A phenylalanine sat just after a proline on one of the target's helices, its flat, greasy ring the most distinctive feature of the site. The target was an AraC-family transcriptional regulator from Bacillota, or possibly one domain of it, and the binder was a helical miniprotein of 64 residues. All structures and outcomes here were computed, so statements about binding reflect the predicted quality of the interface, with no experiment behind them.

Target sequence: MSVKTIENMVNWIEDNIMRNPTLTEMSNYVGYSPFYCSSKFHENVGVTFKQYISKRRLSLAAIKVKDTKVRFLDIALKYGFSSQEAFTRAFVATYGCTPNQYRKRLTNIQLYMKPNVFPVPQNETLSD

Starting binder: MREEIEALIRFAEAIGDEDTRDILRILRNARGVTKRELRTFLRIQALESESGRQLWEFFLRMQQ

This is the structural model for those sequences.
Amino acid sequence: MSVKTIENMVNWIEDNIMRNPTLTEMSNYVGYSPFYCSSKFHENVGVTFKQYISKRRLSLAAIKVKDTKVRFLDIALKYGFSSQEAFTRAFVATYGCTPNQYRKRLTNIQLYMKPNVFPVPQNETLSD
Amino acid sequence: MREEIEALIRFAEAIGDEDTRDILRILRNARGVTKRELRTFLRIQALESESGRQLWEFFLRMQQ
């Protein structure tokens, strides 16, 4: 599977992150079986399809926690958590503090960012 | 291999894992799926959810 196809999978997930993307939908988009996409995504991205979505949604929610005054319940529901309590548990498990603690103070947390799928080998003959 | 995938489909349905059931139905109809590829997929499901872990354990028992 090409680096471009892996990149297309990640970009499609990011474009659909808020619409409950499924492995089947992504696989149809890139033109491979769900089985092959699942395997190659895990191999090349380093986490499973569902783990990636969960990590990215939590990171996007954390940005909202820090950058807005939106209620934590509304953030939790927007980013796919069934309740504020579920959101708080996942947030604490991941970042070591509550959403409220994070909003109220300058705390460094490490957000899960969209990966660069692979560095392309440098070649002087390629157009930059 | 088809019988194993059909057993997995029935198990996924029984435990309510509709997403995995639907993917397994697609794989059942696909040409060239190997036992190794099926095993890898099921291991990934086990990392993702409790139902995936149950399905993985069911698969391992079928290998005995």

The starting binder had no reliable placement on the target. Each candidate carried one mutation and was compared with its parent, the best design up to that point.

## Candidate 1: I44D

With I44D engineered into helix 3, the binder was predicted to be a looser partner. Swapping greasy isoleucine for charged aspartate may have disturbed the helix, but neither design docked convincingly, so no contacts could explain the loss.

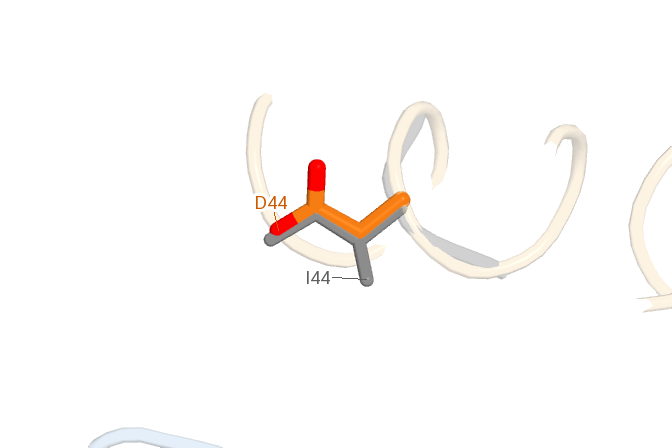
I44D, with the parent overlaid on the new pose: old side chain gray, new one orange, and no target residues (otherwise blue) near enough to draw. These views use one predicted model apiece and draw its polar contacts as dashes; the text goes by what most predictions agree on, which may be fewer bonds.

## Candidate 2: L47G

Per the model, L47G probably impaired recognition of the target. The binder's placement remained uncertain. Glycine has no side chain and makes a backbone flexible, so it may have loosened helix 3.

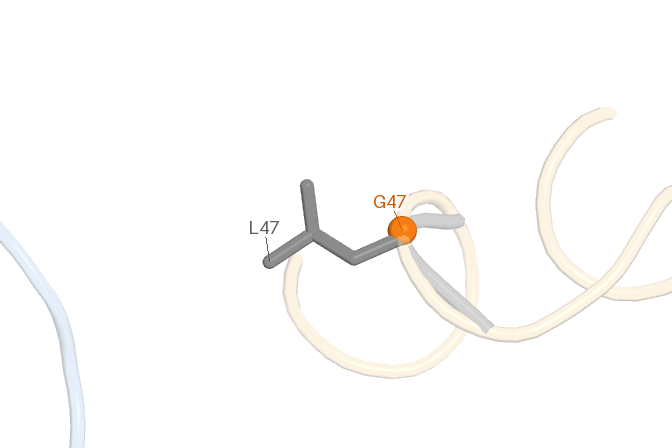
L47G, with the parent overlaid on the new pose and no target residue within drawing range.

## Candidate 3: I26M

Introducing I26M left predicted binding roughly steady. Flexible methionine kept this helix 2 position hydrophobic, and the binder still lacked a dependable pose. The starting design stayed on as parent.

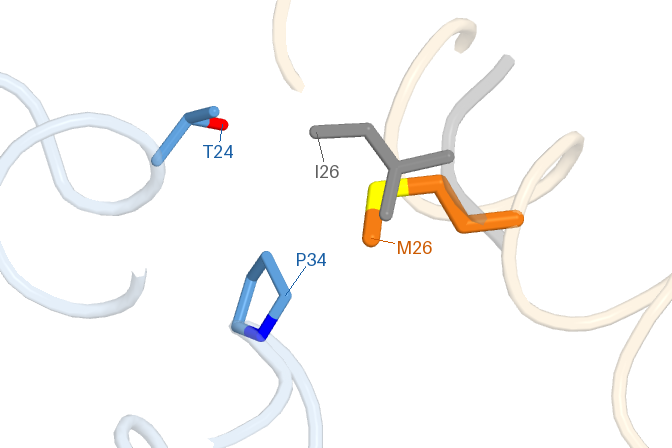
I26M with target Thr24 and Pro34.

## Candidate 4: L47E

The L47E variant was predicted to bind the target far better, and it became the parent. The binder now docked in a defined way. Its Glu47, on helix 3, hydrogen-bonded to target His42 and lay against His42 and Thr48, while its backbone hydrogen-bonded to target Gln51. These polar neighbors plausibly suited glutamate better than oily leucine.

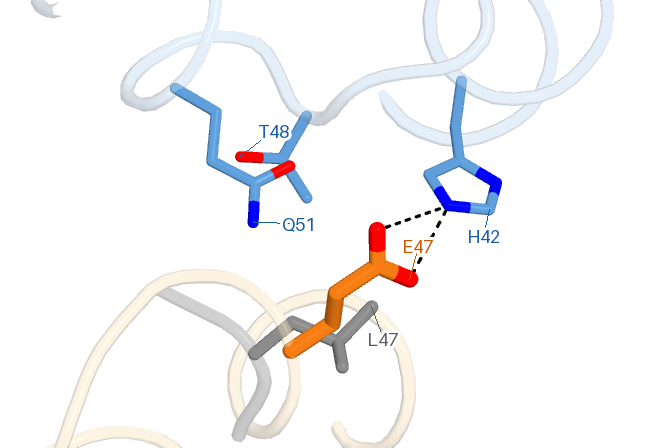
L47E with target His42, Thr48 and Gln51.

## Candidate 5: E48L

With E48L, modelled binding was far poorer. On helix 3, Glu48 had rested against target Thr48 and Lys50, hydrogen-bonding to the threonine and to the lysine's backbone. Leucine's side chain can make neither bond, which may be why the binder lost its defined placement.

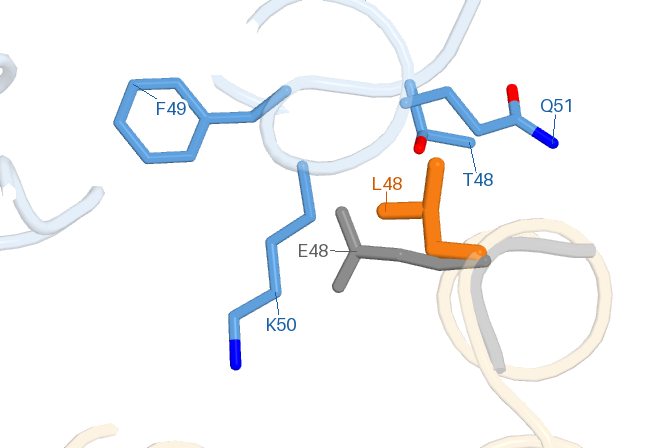
E48L overlaid on the parent's pose, with target Thr48, Phe49, Lys50 and Gln51.

## Candidate 6: I23V

Engineering I23V into helix 2 gave the target a tighter predicted partner. The binder's Ile23 had touched target Leu23, whereas valine met target Pro34, and binder Ile26 gained a contact with target Thr24. Trimming one carbon may have let the helix settle more comfortably. The new parent carried both I23V and L47E.

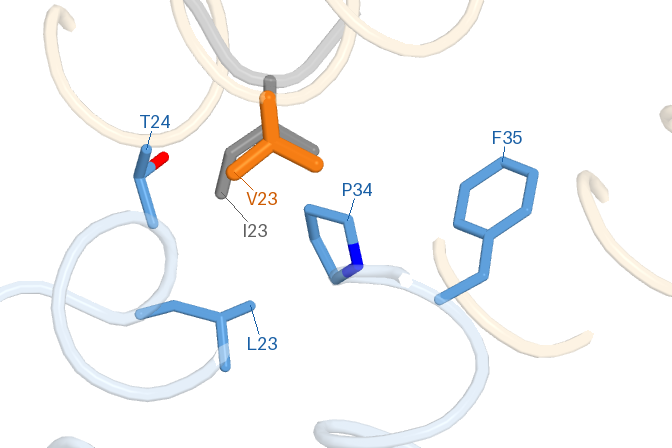
I23V with target Leu23, Thr24, Pro34 and Phe35.

## Candidate 7: D19T

According to the model, D19T probably impaired recognition severely. Asp19, on helix 2, had leaned on target Lys50 and formed a salt bridge with it. Neutral threonine cannot supply that charge pairing, a likely reason the candidate no longer docked reliably.

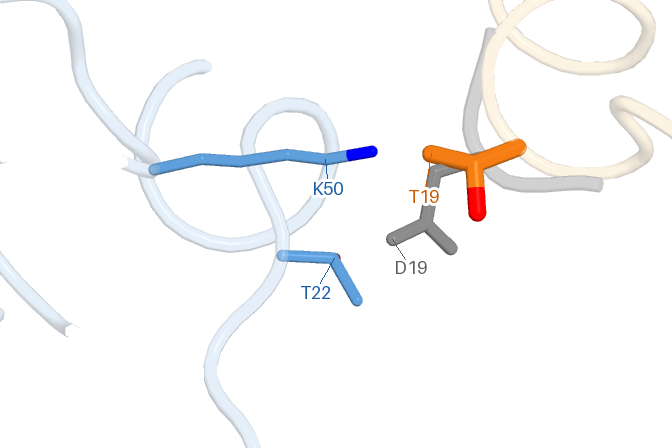
D19T with target Thr22 and Lys50.

## Candidate 8: E48Y

Introducing E48Y brought much looser predicted binding. No trustworthy pose remained once Glu48, with its hydrogen bonds to target Thr48 and the Lys50 backbone, was replaced. Tyrosine can hydrogen-bond too, but a hydroxyl on a bulky ring was apparently a poor substitute for a carboxylate.

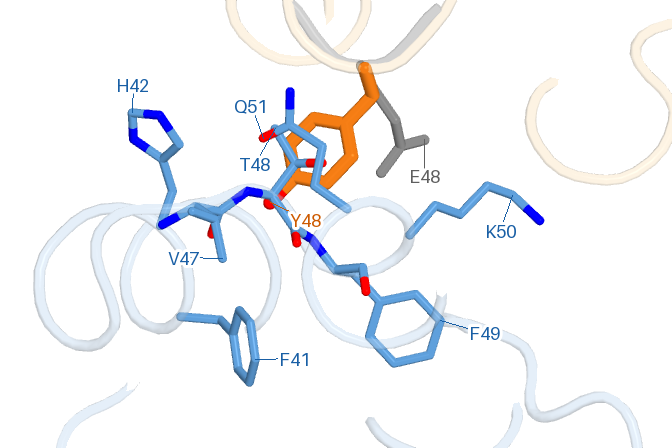
E48Y overlaid on the parent's pose, with target residues including His42, Thr48, Phe49 and Lys50.

## Candidate 9: D19P

The D19P variant bound far worse in the prediction. Where Asp19 had paired with target Lys50, proline made no lasting contact. Proline can strain a helix, but since threonine also fared badly, the missing negative charge was the simplest shared explanation.

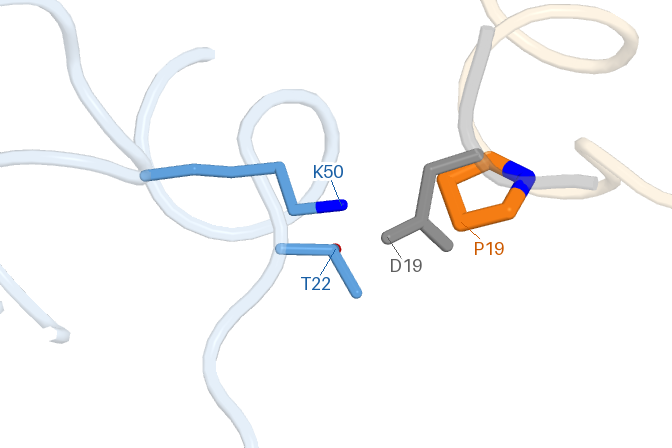
D19P with target Thr22 and Lys50.

## Candidate 10: F41T

Once F41T was made, binding was expected to be much poorer. The binder's Phe41, on helix 3, had pressed against target Phe35 and Ser38, and with threonine the pose became uncertain. A small polar side chain probably could not replace the broad contact between two aromatic residues.

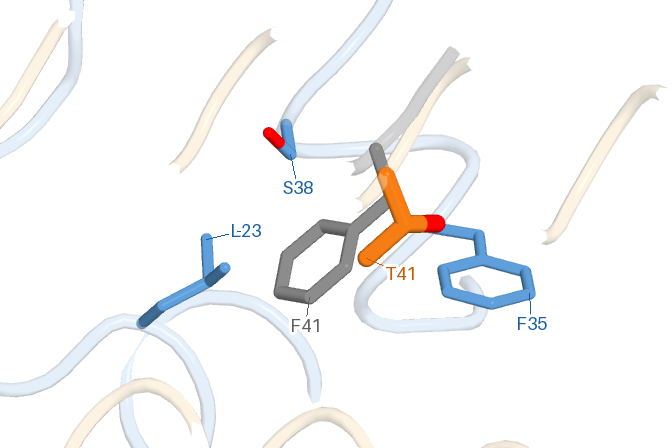
F41T overlaid on the parent's pose, with target Leu23, Phe35 and Ser38.

## Candidate 11: Q45T

With Q45T built in, the binder was a far looser partner in the model. Gln45 had only grazed target Ser38, and threonine made no consistent contact, too small a change to explain the loss. Threonine branches close to the backbone and is less at home in helices, so it may have unsettled helix 3.

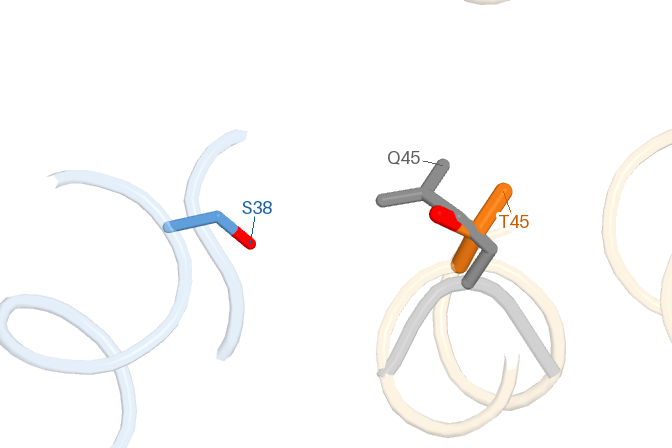
Q45T with target Ser38.

## Candidate 12: V33K

Per the model, V33K probably left recognition intact. Val33, in a binder loop, had touched target Phe35, while lysine found no regular partner. That loop contact seemed dispensable, but with nothing gained, the parent was kept.

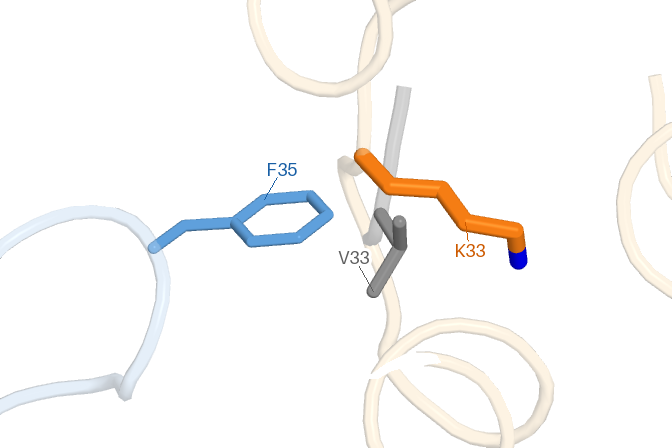
V33K with target Phe35.

## Candidate 13: E48Q

Introducing E48Q loosened predicted binding greatly, and the binder lost its defined pose. Glutamine nearly matches glutamate in size but has no charge. Glu48 had bonded to target Thr48 and the Lys50 backbone at the start of a helix, where exposed backbone NH groups favor a negative partner. Together with the leucine and tyrosine results, this suggested that the carboxylate itself mattered.

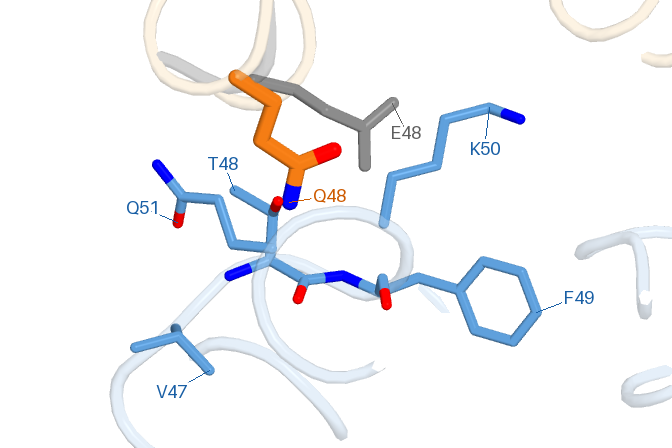
E48Q overlaid on the parent's pose, with target Val47 through Gln51.

## Candidate 14: R25A

The R25A variant was computed to bind better. Arg25, on helix 2, had made no stable target contact, and alanine merely brushed target Thr24, but its neighbors shifted. Binder Asp22 gained contact with target Thr22 and a hydrogen bond to the target's Leu23 backbone. Binder Asp19 traded its packing against target Lys50 for a hydrogen bond from its own backbone. Meanwhile, binder Val23 let go of target Pro34, and binder Ile26 of target Thr24.

Small, helix-friendly alanine may have allowed helix 2 to reseat in favor of those polar bonds. R25A joined I23V and L47E in the parent.

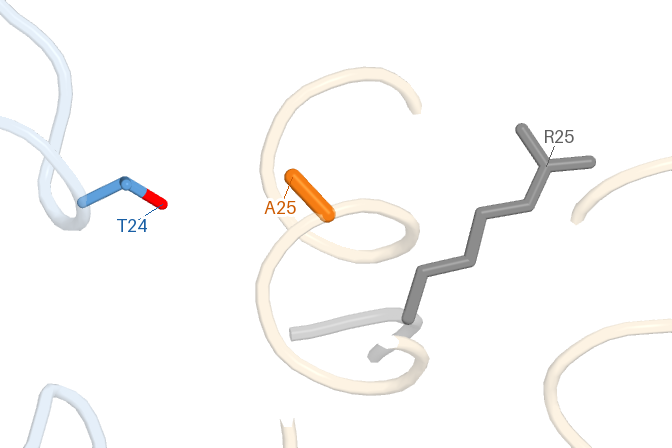
R25A with target Thr24, the parent overlaid on the new pose.

## Candidate 15: I26L

With I26L, predicted binding was poorer. Ile26 had nestled among target Leu23, Pro34 and Phe35, whereas leucine reached only Thr24. Binder Asp19, Val23 and Leu27 picked up packing contacts, but the recently gained hydrogen bonds from Asp19 and Asp22 disappeared. Leucine and isoleucine differ only in branching, so shape was the likely issue. Methionine had been neutral here, though in a binder with no settled pose to lose.

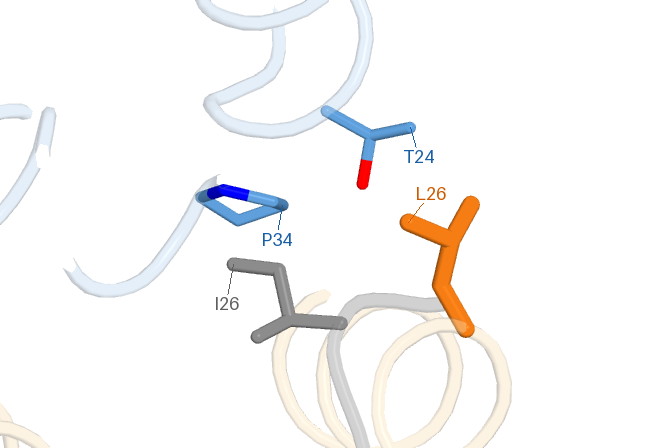
I26L with target Thr24 and Pro34, the parent overlaid on the new pose.

## Candidate 16: V33I

Engineering V33I into the loop left the target with an essentially unchanged partner, by prediction. Isoleucine touched target Phe35 just as valine had, and its extra carbon brought no evident benefit. The parent kept Val33.

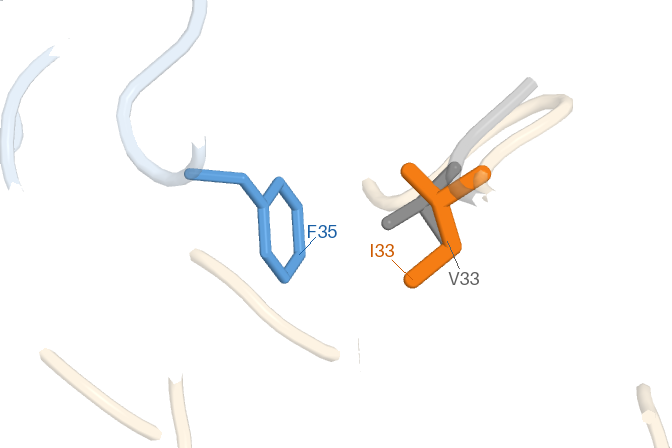
V33I with target Phe35.

## Candidate 17: D22R

The model indicated that D22R probably impaired recognition. Asp22, on helix 2, had sat against target Thr22, hydrogen-bonding to the Thr24 side chain and the backbones of Leu23 and Thr24. Arginine simply lay against Thr24. Binder Val23, Leu27 and Glu37 gained contacts around target Pro34 and Phe35, but binder Ile26 lost target Leu23 and Phe35, and Asp19 lost its backbone bond. A long, positive side chain seemed ill suited to the start of this target helix.

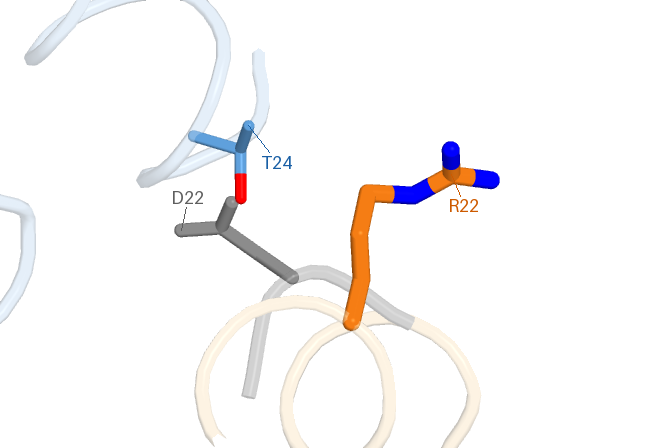
D22R with target Thr24, the parent overlaid on the new pose.

## Candidate 18: D22Y

Introducing D22Y gave far looser computed binding. Tyrosine packed against target Leu23 and Lys50 but made none of aspartate's hydrogen bonds. The bonds from the binder's Asp19 backbone to target Lys50, and from binder Glu48 to the target's Phe49 backbone, also vanished. The large ring may have crowded the neighboring polar contacts.

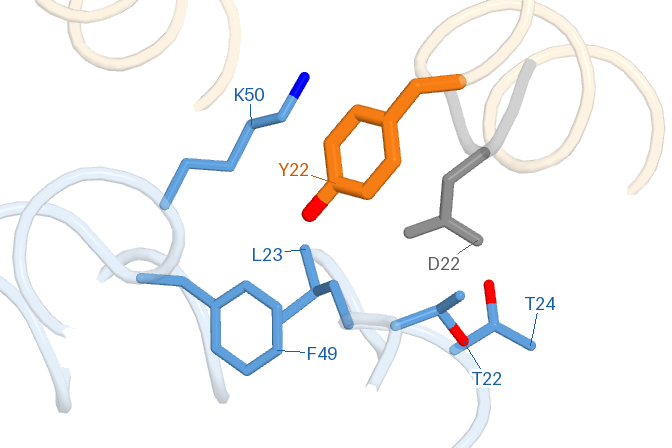
D22Y with target Thr22, Leu23, Thr24, Phe49 and Lys50.

## Candidate 19: E47H

With E47H, binding was expected to be comparable, and the parent stayed. Histidine kept the backbone hydrogen bond to target Gln51 but gave up glutamate's contacts with target His42 and Thr48. Those side-chain contacts therefore looked optional at this stage. Given the earlier leucine and glycine designs, the position may simply have needed a polar residue that could sustain the helix.

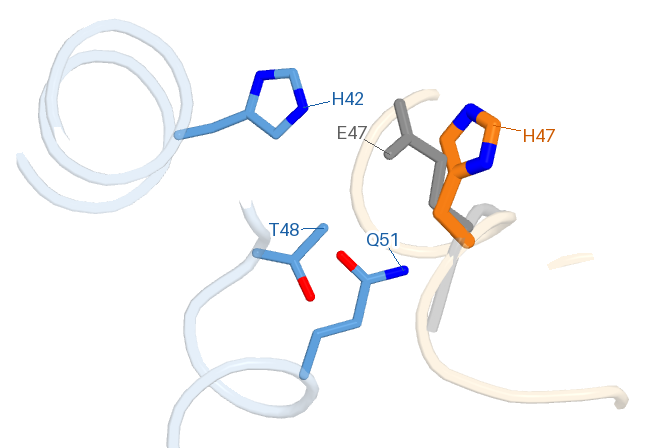
E47H with target His42, Thr48 and Gln51.

## The final design

The best design overall was candidate 14, which carried I23V, R25A and L47E. It had a confidently modelled interface and was predicted to bind far better than the starting binder.

Final sequence: MREEIEALIRFAEAIGDEDTRDVLAILRNARGVTKRELRTFLRIQAEESESGRQLWEFFLRMQQ

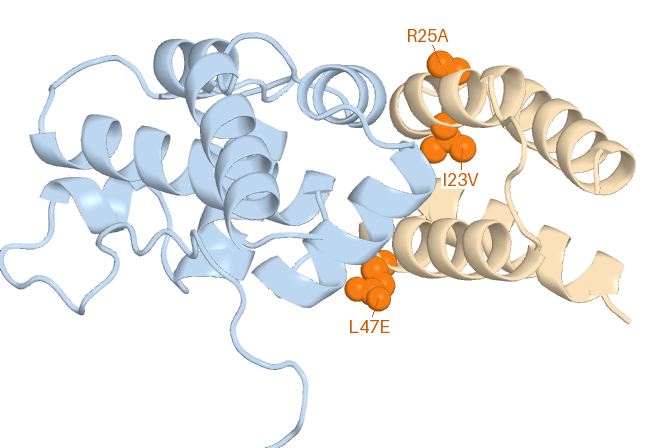
The final complex, with the target pale blue, the binder pale orange and the side chains changed from the start as orange spheres.

## What the target favored

The predictions favored three acidic anchors on the binder: Asp19 paired with target Lys50, Asp22 at the helix start around target Leu23 and Thr24, and Glu48 at the helix start around target Thr48 to Lys50. Every replacement tried at these positions weakened predicted binding, even the closely matched glutamine at 48.

They also favored well-fitted hydrophobic side chains around target Phe35, chiefly the binder's branched Ile26 and aromatic Phe41. Binder Ala30 touched the same ring, and Ile44 lay against target His42 and Thr48. Elsewhere on the binder, the smaller valine at 23 and alanine at 25 were preferred, position 47 accepted glutamate or histidine with its backbone bonded to target Gln51, and loop position 33 tolerated both lysine and isoleucine.

The changes to avoid, by these predictions, were removing an acidic anchor, reshaping Ile26 into leucine, placing threonine at 41 or 45, putting aspartate at 44, and using leucine or glycine at 47.